# Designing a minibinder for a FeoA-like domain

How can a small protein grip a surface that mixes oily side chains with charged ones? Burying the oily groups is favorable, but any charge or backbone group that loses water along the way needs a new partner. This is the problem posed by our target, the ferrous iron transporter FeoA-like domain-containing protein from a Thermoprotei archaeon.

Target sequence: MPSLSVNNKVFRITEVRGGLSLLQKLIPFGIYPGAKIKVLSIGRKGVLIEVNNSIVFLDNKIFSKIYYRG

Starting binder, 82 residues: SLREYLRQFLLELLRALNEPDGEGPVEPVKRGGARTAAIAIFDALDAIDTEEEVEEAAERAEEAIREAGIEERAFDLEVRAQ

Predicted structure:
Amino acid sequence: MPSLSVNNKVFRITEVRGGLSLLQKLIPFGIYPGAKIKVLSIGRKGVLIEVNNSIVFLDNKIFSKIYYRG
Amino acid sequence: SLREYLRQFLLELLRALNEPDGEGPVEPVKRGGARTAAIAIFDALDAIDTEEEVEEAAERAEEAIREAGIEERAFDLEVRAQ
């Protein structure tokens, strides 16, 4: 039986839009094309994700610029 | 306020969970429970922001914190500093 929430799926980031300055701010958190993420919870103001053994909050504006595939 | 308490709690918990190598503040087993608590706190904050089932979400967050073995007294002291 799979565990809780939405956390059994690992997605791969295919593209980060929003220009180089956004990408440069996200790279230290491990967020870049090719990185693996898990979506832990989805709220109205943003999402909680797990990436590179870190848990990061991304507001809707930022998350909308991240493209990924399962 | 409850919102401010939970927000500070989440920030401290994420900081602890995201601690880099070295000593590591959370054991692997406790990390799973702490991760669950972080998700529950995030959901409670979302419930407060949308004014939906706030008491129920807060109770789930409180239970998840307790099950993770996180000392409420330590975090409560941090909130009182405000």

All structures and binding effects here are computed, and only experiments could confirm them. Each step mutates the running best, initially the starting binder, which has no reliably predicted position on the target.

## Step 1: T36M, D46E, D49W

Problem: The binder's Thr36 and Asp46, in helix 2, and Asp49, in the following loop, have no assignable contacts. What do larger side chains do here?

Solution: Predicted affinity decreases, and the starting binder stays. Neither design docks reliably, so the comparison is uncertain and offers no structural explanation.

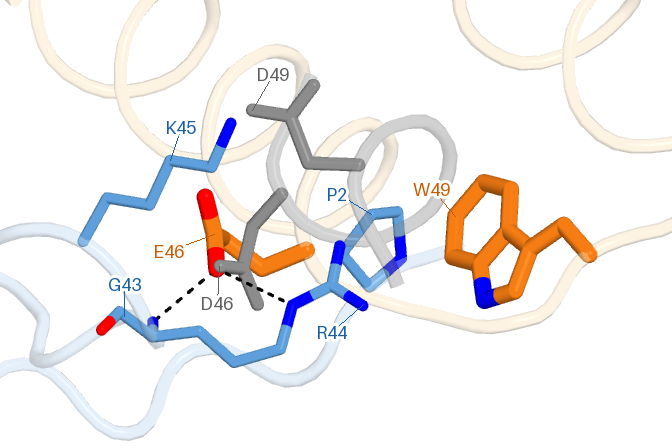
D46E and D49W, with old side chains in gray, new ones in orange and target residues, including Arg44 and Lys45, in blue. Only one of the repeated predictions is pictured each time, with dashes for its possible hydrogen bonds; the description keeps to bonds found in a majority of the models.

## Step 2: L14F, D43F, E52D

Problem: The binder's Leu14, Asp43 and Glu52, one in each helix, also lack known partners. How do two aromatic rings and a shorter acid fare?

Solution: The mutations are predicted to weaken binding and are dropped. With placement still unresolved, the same doubt applies.

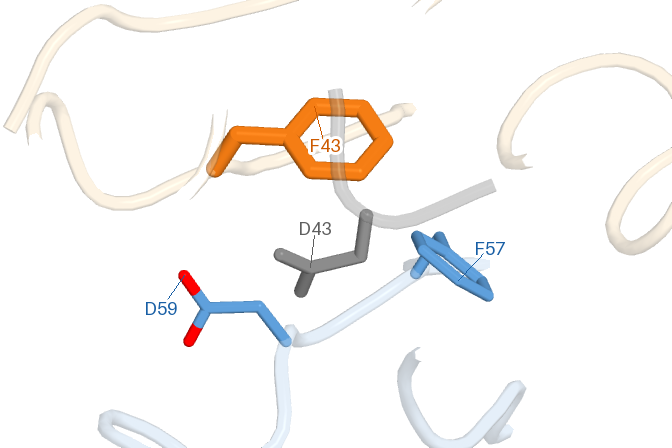
D43F with target Phe57 and Asp59, the old binder overlaid on the new pose.

## Step 3: G24W, E27R

Problem: The binder's Gly24 and Glu27 lie in strand 1, with no established contacts. What follows from adding a large ring and reversing a charge?

Solution: This variant is predicted to bind more tightly and becomes the running best. It now has a credible pose, although Trp24 finds no consistent partner and Arg27 only grazes target Ile55. Replacing flexible glycine may steady the strand, but the contacts do not explain the gain.

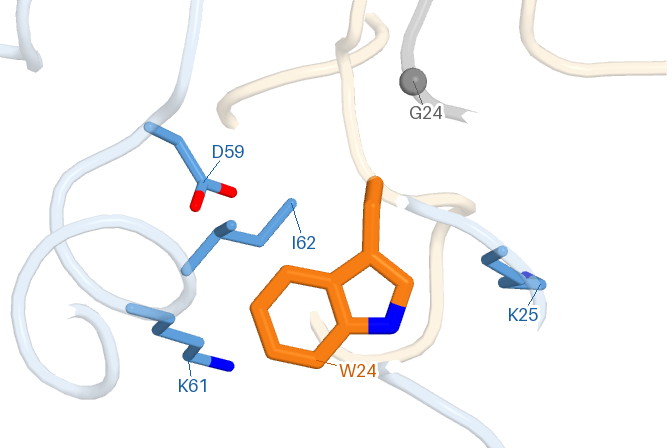
G24W with target Lys25, Asp59, Lys61 and Ile62, the old binder overlaid on the new pose.

## Step 4: I39L, I48L

Problem: The binder's Ile39, in helix 2, rests on target Leu40, while the backbone of its loop residue Ile48 hydrogen-bonds to target Arg44 and Lys45. Does moving each side chain's branch point matter?

Solution: Predicted binding is greatly reduced, and the pair is discarded. The pose becomes unreliable. Isomers can pack differently, but either mutation could be responsible.

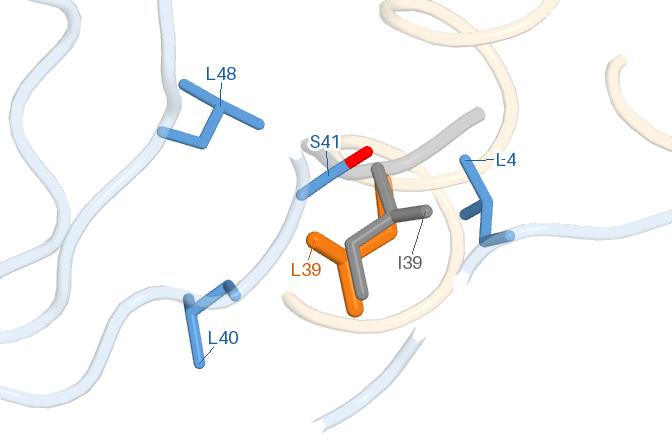
I39L with target Leu4, Leu40, Ser41 and Leu48.

## Step 5: A34V, I48L, R80M

Problem: The binder's Ala34, in helix 2, brushes target Ile55, Ile48 bonds to the target's Arg44–Lys45 loop, and Arg80, in strand 2, has no regular partner. What happens with this nonpolar trio?

Solution: Predicted affinity falls sharply, so the running best stands. Docking is again uncertain. I48L is common to both recent losses and may disturb the backbone that reaches the target's loop.

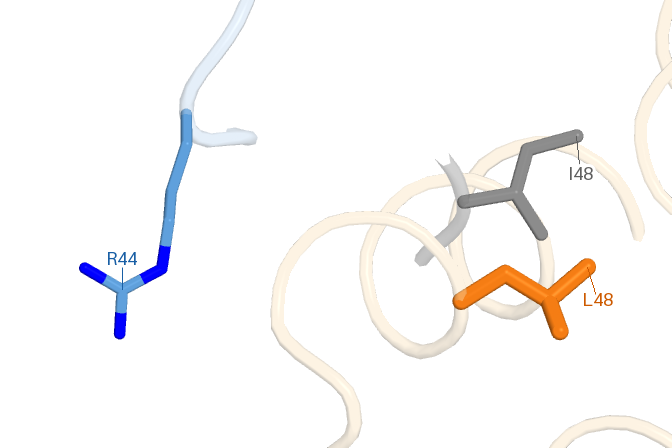
I48L with target Arg44.

## Step 6: V26A, R27Q, D43R

Problem: The binder's Val26 lightly touches target Val56 and Phe57, Arg27 skims target Ile55, and Asp43 hydrogen-bonds to target Ser41. How does trimming the strand while reversing a helix charge work out?

Solution: The set is predicted to be strongly deleterious and is not kept. No dependable pose remains. Alanine favors strands less than valine does, and arginine cannot accept hydrogen bonds as aspartate can; either may contribute.

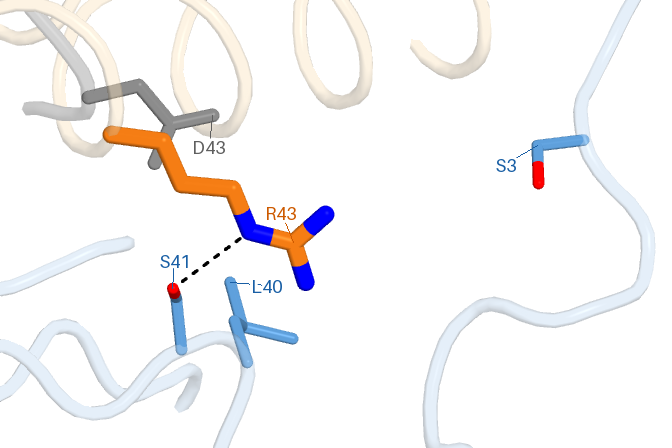
D43R with target Ser3, Leu40 and Ser41.

## Step 7: P25N, V26Y, V29K

Problem: The binder's Pro25 grazes target Phe57, Val26 grazes target Val56 and Phe57, and its loop residue Val29 makes no lasting contact. Do more polar residues suit this stretch?

Solution: The variant is predicted to bind more weakly and is set aside. Its placement is unclear, though polar groups may be costly to bury against this oily target strand.

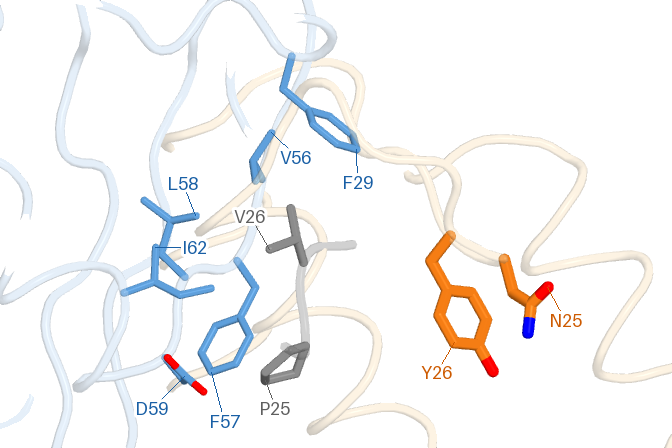
V26Y and P25N with target Val56, Phe57 and Leu58, the variant overlaid on the earlier pose.

## Step 8: P25A, R35Q, D43P

Problem: The binder's Pro25 brushes target Phe57, and Asp43 bonds to target Ser41. Its Arg35, in helix 2, lies against target Leu40 and Ile55 and forms a salt bridge with target Glu50. What is the effect of replacing all three?

Solution: Predicted binding is much weaker, leaving the running best unchanged. The model cannot place this variant reliably. Glutamine cannot form the salt bridge, and proline may distort the helix.

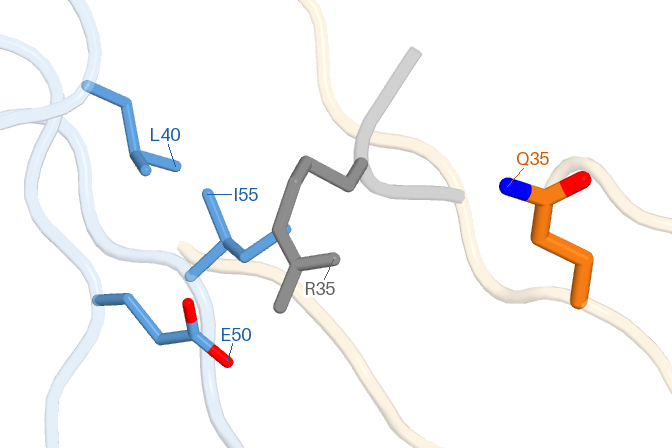
R35Q with target Leu40, Glu50 and Ile55, the variant overlaid on the earlier pose.

## Step 9: V29A, F42M, D46Q

Problem: The binder's Val29 has no steady partner, but Phe42, in helix 2, nestles among target residues 41–43, 46–48 and Phe57. Its Asp46 lies against target Gly43 and Arg44 and hydrogen-bonds to the backbone of target Arg44 and Lys45. Can methionine and glutamine do these jobs?

Solution: The mutations are predicted to weaken binding greatly and are rejected. The defined pose disappears. Flexible methionine may fill the ring's space poorly, and longer, neutral glutamine may miss the loop backbone.

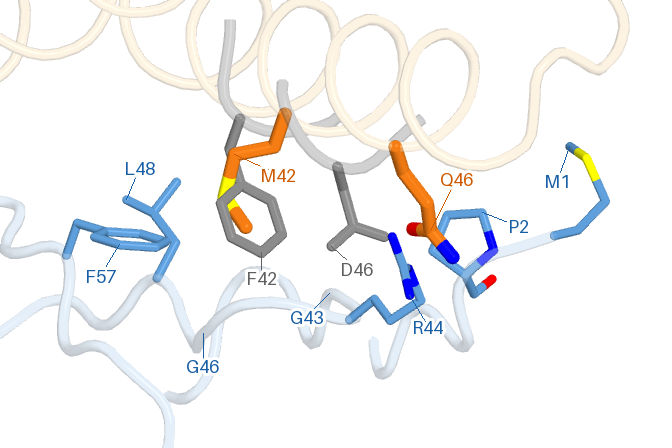
F42M and D46Q with target Gly43, Arg44, Leu48 and Phe57.

## Step 10: V29Y, R35H

Problem: The binder's Val29 makes no stable contact, while Arg35 spans target Leu40, Ile55 and Glu50. How do rings fare at both positions?

Solution: Predicted affinity drops steeply, and neither mutation is kept. Docking becomes doubtful. Histidine is shorter than arginine and mostly neutral, so it probably cannot maintain the salt bridge, though Tyr29 may share the blame.

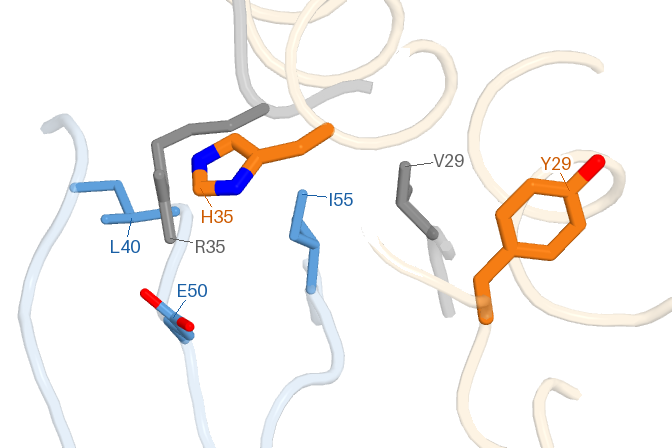
R35H and V29Y with target Leu40, Glu50 and Ile55.

## Step 11: P28Y, L45D, R80I

Problem: The binder's Pro28, in strand 1, skims target Ile55, Leu45, in helix 2, leans on target Lys45, and Arg80 has no regular partner. What comes of a set that places an acid beside that lysine?

Solution: The variant is predicted to bind far more weakly and is dropped. It has no trustworthy pose. Lysine has a long hydrocarbon stem, and packing against it may matter more here than matching its charge.

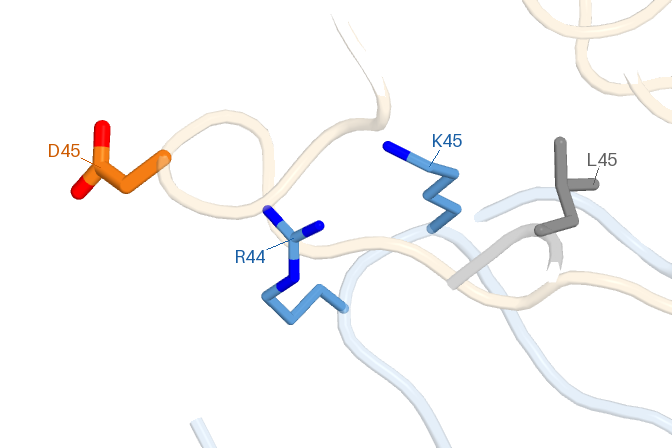
L45D with target Arg44 and Lys45, the variant overlaid on the earlier pose.

## Step 12: I39L, I48L, R80V

Problem: The binder's Ile39 contacts target Leu40, Ile48 bonds to target Arg44 and Lys45, and Arg80 remains unengaged. Does Val80 change the response to the two leucines?

Solution: Predicted binding is again greatly reduced, and the step 3 design remains the running best. The pose is unresolved, as in every variant containing I48L.

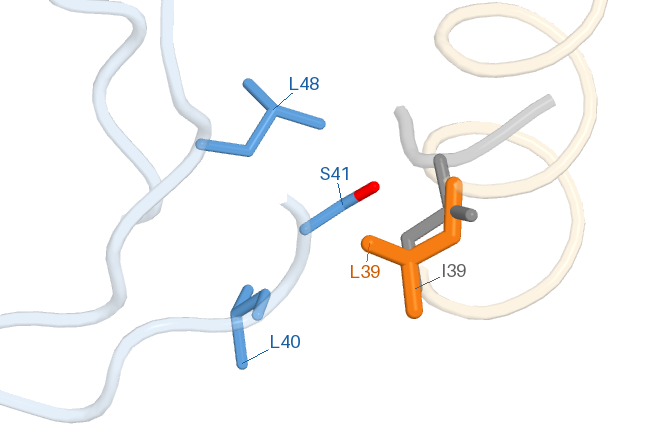
I39L with target Leu40, Ser41 and Leu48.

## Step 13: G22V, I39L, L45F

Problem: The binder's Gly22, in strand 1, has no consistent contact, Ile39 touches target Leu40, and Leu45 touches target Lys45. How does this nonpolar combination fare?

Solution: It is predicted to strengthen binding and becomes the running best. Phe45 lies against target Lys45 and Phe57, and its backbone hydrogen-bonds to that lysine. Leu39 meets target Leu48, while Val22 has no steady partner. Elsewhere, binder Leu13 reaches target Phe57, and binder Asp43 loses its bond to target Ser41.

Broader oily packing plausibly explains the gain. I39L is tolerated in this company, adding to the suspicion that I48L caused the earlier losses.

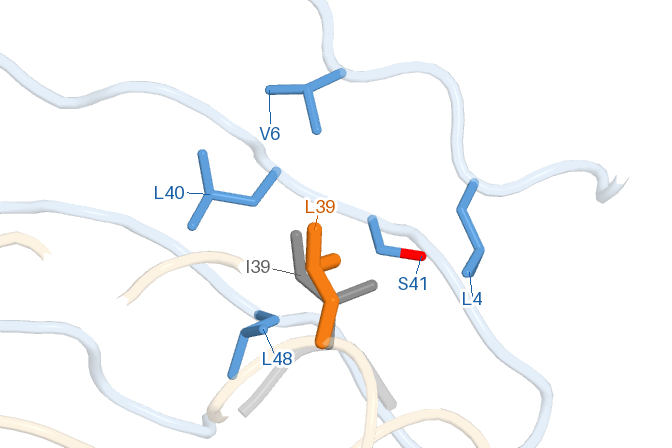
I39L with target Leu40, Ser41 and Leu48.

## Step 14: P20G, P25V, R80V

Problem: The binder's loop residue Pro20 and its Arg80 lack steady contacts, and Pro25 now just reaches target Ile62. What does replacing two prolines and a charge do?

Solution: Predicted affinity increases greatly, giving a new running best with a shifted pose. Val25 packs against target Phe29 and Val56, Val80 meets target Lys25 and Phe29, and the Gly20 backbone bonds to target Lys61. Binder Asp21 now touches target Ile62 and pairs with target Lys25, but also approaches the like charge of target Asp59. Binder Leu13 and Leu17 leave target Phe57, and binder Arg35 leaves target Ile55.

Valine suits strands and has the backbone NH that proline lacks, so strand pairing may improve alongside packing. No single mutation can be credited.

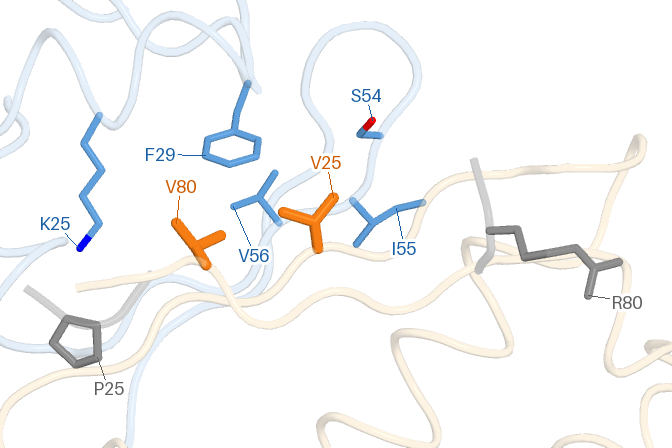
P25V and R80V with target Lys25, Phe29 and Val56, the old binder overlaid on the new pose.

## Step 15: V25L, V26N, F45I

Problem: The binder's Val25 sits against target Phe29 and Val56, Val26 pairs backbones with target Ile55, and Phe45 covers target Lys45 and Phe57. How sensitive are these positions to shape?

Solution: The mutations are predicted to be highly deleterious and are discarded. Reliable docking is lost. Removing two β-branched valines may loosen the strand, and isoleucine may not reach as far as the ring.

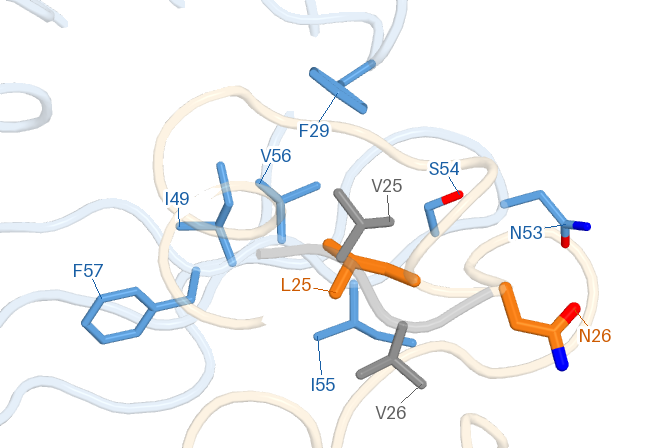
V25L and V26N with target Phe29, Ile55 and Val56, the variant overlaid on the earlier pose.

## Step 16: L17D, F45D, D46E

Problem: The binder's Leu17, in helix 1, touches target Lys45 and Asp59, Phe45 packs against target Lys45 and Phe57, and Asp46 bonds to the backbone of target Arg44 and Lys45. What happens with three acids facing this basic loop?

Solution: Predicted binding is far weaker, so the running best holds. The variant has no clear placement. Two oily side chains are gone, Asp17 could repel target Asp59, and glutamate may be too long for the backbone bonds.

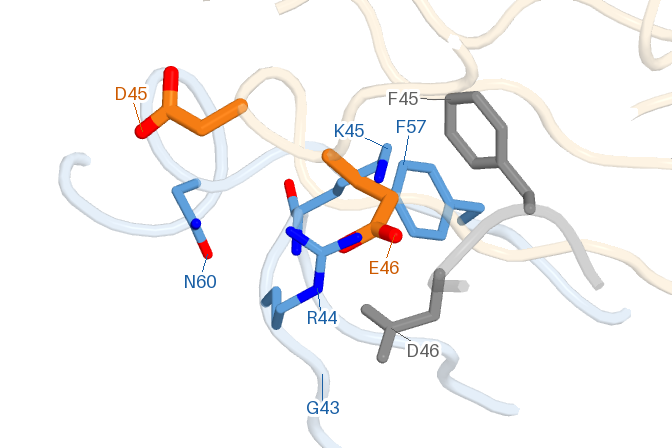
D46E and F45D with target Arg44, Lys45 and Phe57, the variant overlaid on the earlier pose.

## Step 17: R35E, F45Y, A47W

Problem: The binder's Arg35 rests on target Leu40 and pairs with target Glu50, though it is near positive target Lys38. Its Phe45 covers target Lys45 and Phe57, and Ala47, in helix 2, grazes target Arg44. How do a charge reversal and larger side chains fare?

Solution: Predicted affinity decreases, and the set is not kept. Glu35 packs against target Leu40 and Ile55 but faces the like charge of target Glu50, a likely cost. Tyr45 preserves the old contacts, and Trp47 only brushes target Arg44 and Lys45. Binder Asp21 and Glu23 also lose salt bridges to target Lys25, although Asp21 gains one with target Lys61.

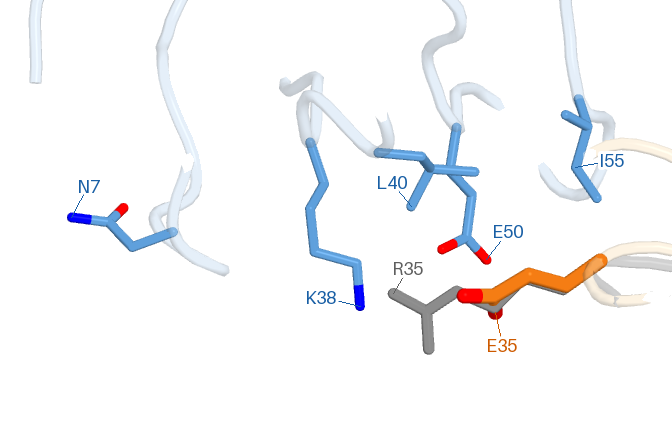
R35E with target Lys38, Leu40, Glu50 and Ile55.

## Step 18: D21S, E23I, E63R

Problem: The binder's Asp21, in a loop, and Glu23, in strand 1, both pair with target Lys25 and sit near target Asp59. Both touch target Ile62, and Glu23 also touches target Leu58. Binder Glu63, in helix 3, has no steady target contact. What is the net effect of removing these acids?

Solution: Predicted binding is improved, and all three mutations are kept. Ser21 and Ile23 retain the packing, while Arg63 stays unengaged. Relief of repulsion from target Asp59, together with an oilier residue at position 23, apparently outweighs the lost salt bridges.

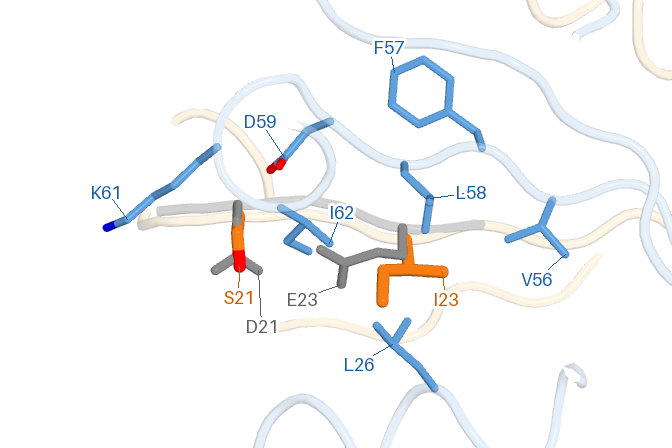
E23I and D21S with target Leu58, Asp59 and Ile62.

## What the predictions favor

The step 18 design is the overall best, carrying the mutations from steps 3, 13, 14 and 18. It has a confidently modelled interface and is predicted to bind far more tightly than the starting binder.

Final binder: SLREYLRQFLLELLRALNEGSVIWVVRPVKRGGARTAALAIFDAFDAIDTEEEVEEAAERAERAIREAGIEERAFDLEVVAQ

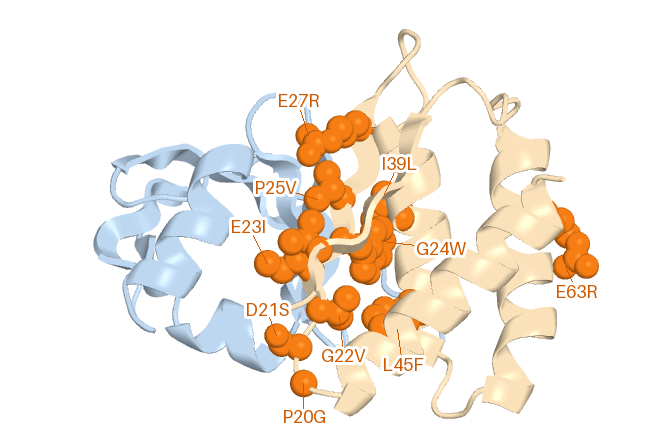
The final complex, with the target pale blue, the binder pale orange and side chains that differ from the start as orange spheres.

Because mutations came in groups, preferences at single positions are inferences. The predictions favor a binder strand that pairs with the target's strand, joining the backbones of binder Val22, Trp24 and Val26 to target Asp59, Phe57 and Ile55. Its side chains are best nonpolar: Ile23 against target Leu58 and Ile62, Trp24 against target Leu48 and Phe57, and Val25 against target Phe29 and Val56. Binder Val80 adds further cover for target Phe29.

Along binder helix 2, the favored pattern is a long positive side chain at 35 for target Glu50, a nonpolar one at 39 for target Leu48, and phenylalanines at 42 and 45 around target Phe57. The target's Arg44–Lys45 loop is held by the short acid of binder Asp46, the backbone of binder Ile48 and salt bridges from binder Asp49.

The predictions argue against binder acids near target Asp59 or Glu50, proline at binder position 25, and loss of the strand's valines. Avoid also an acid at binder position 45, a longer side chain at 46 and leucine at 48.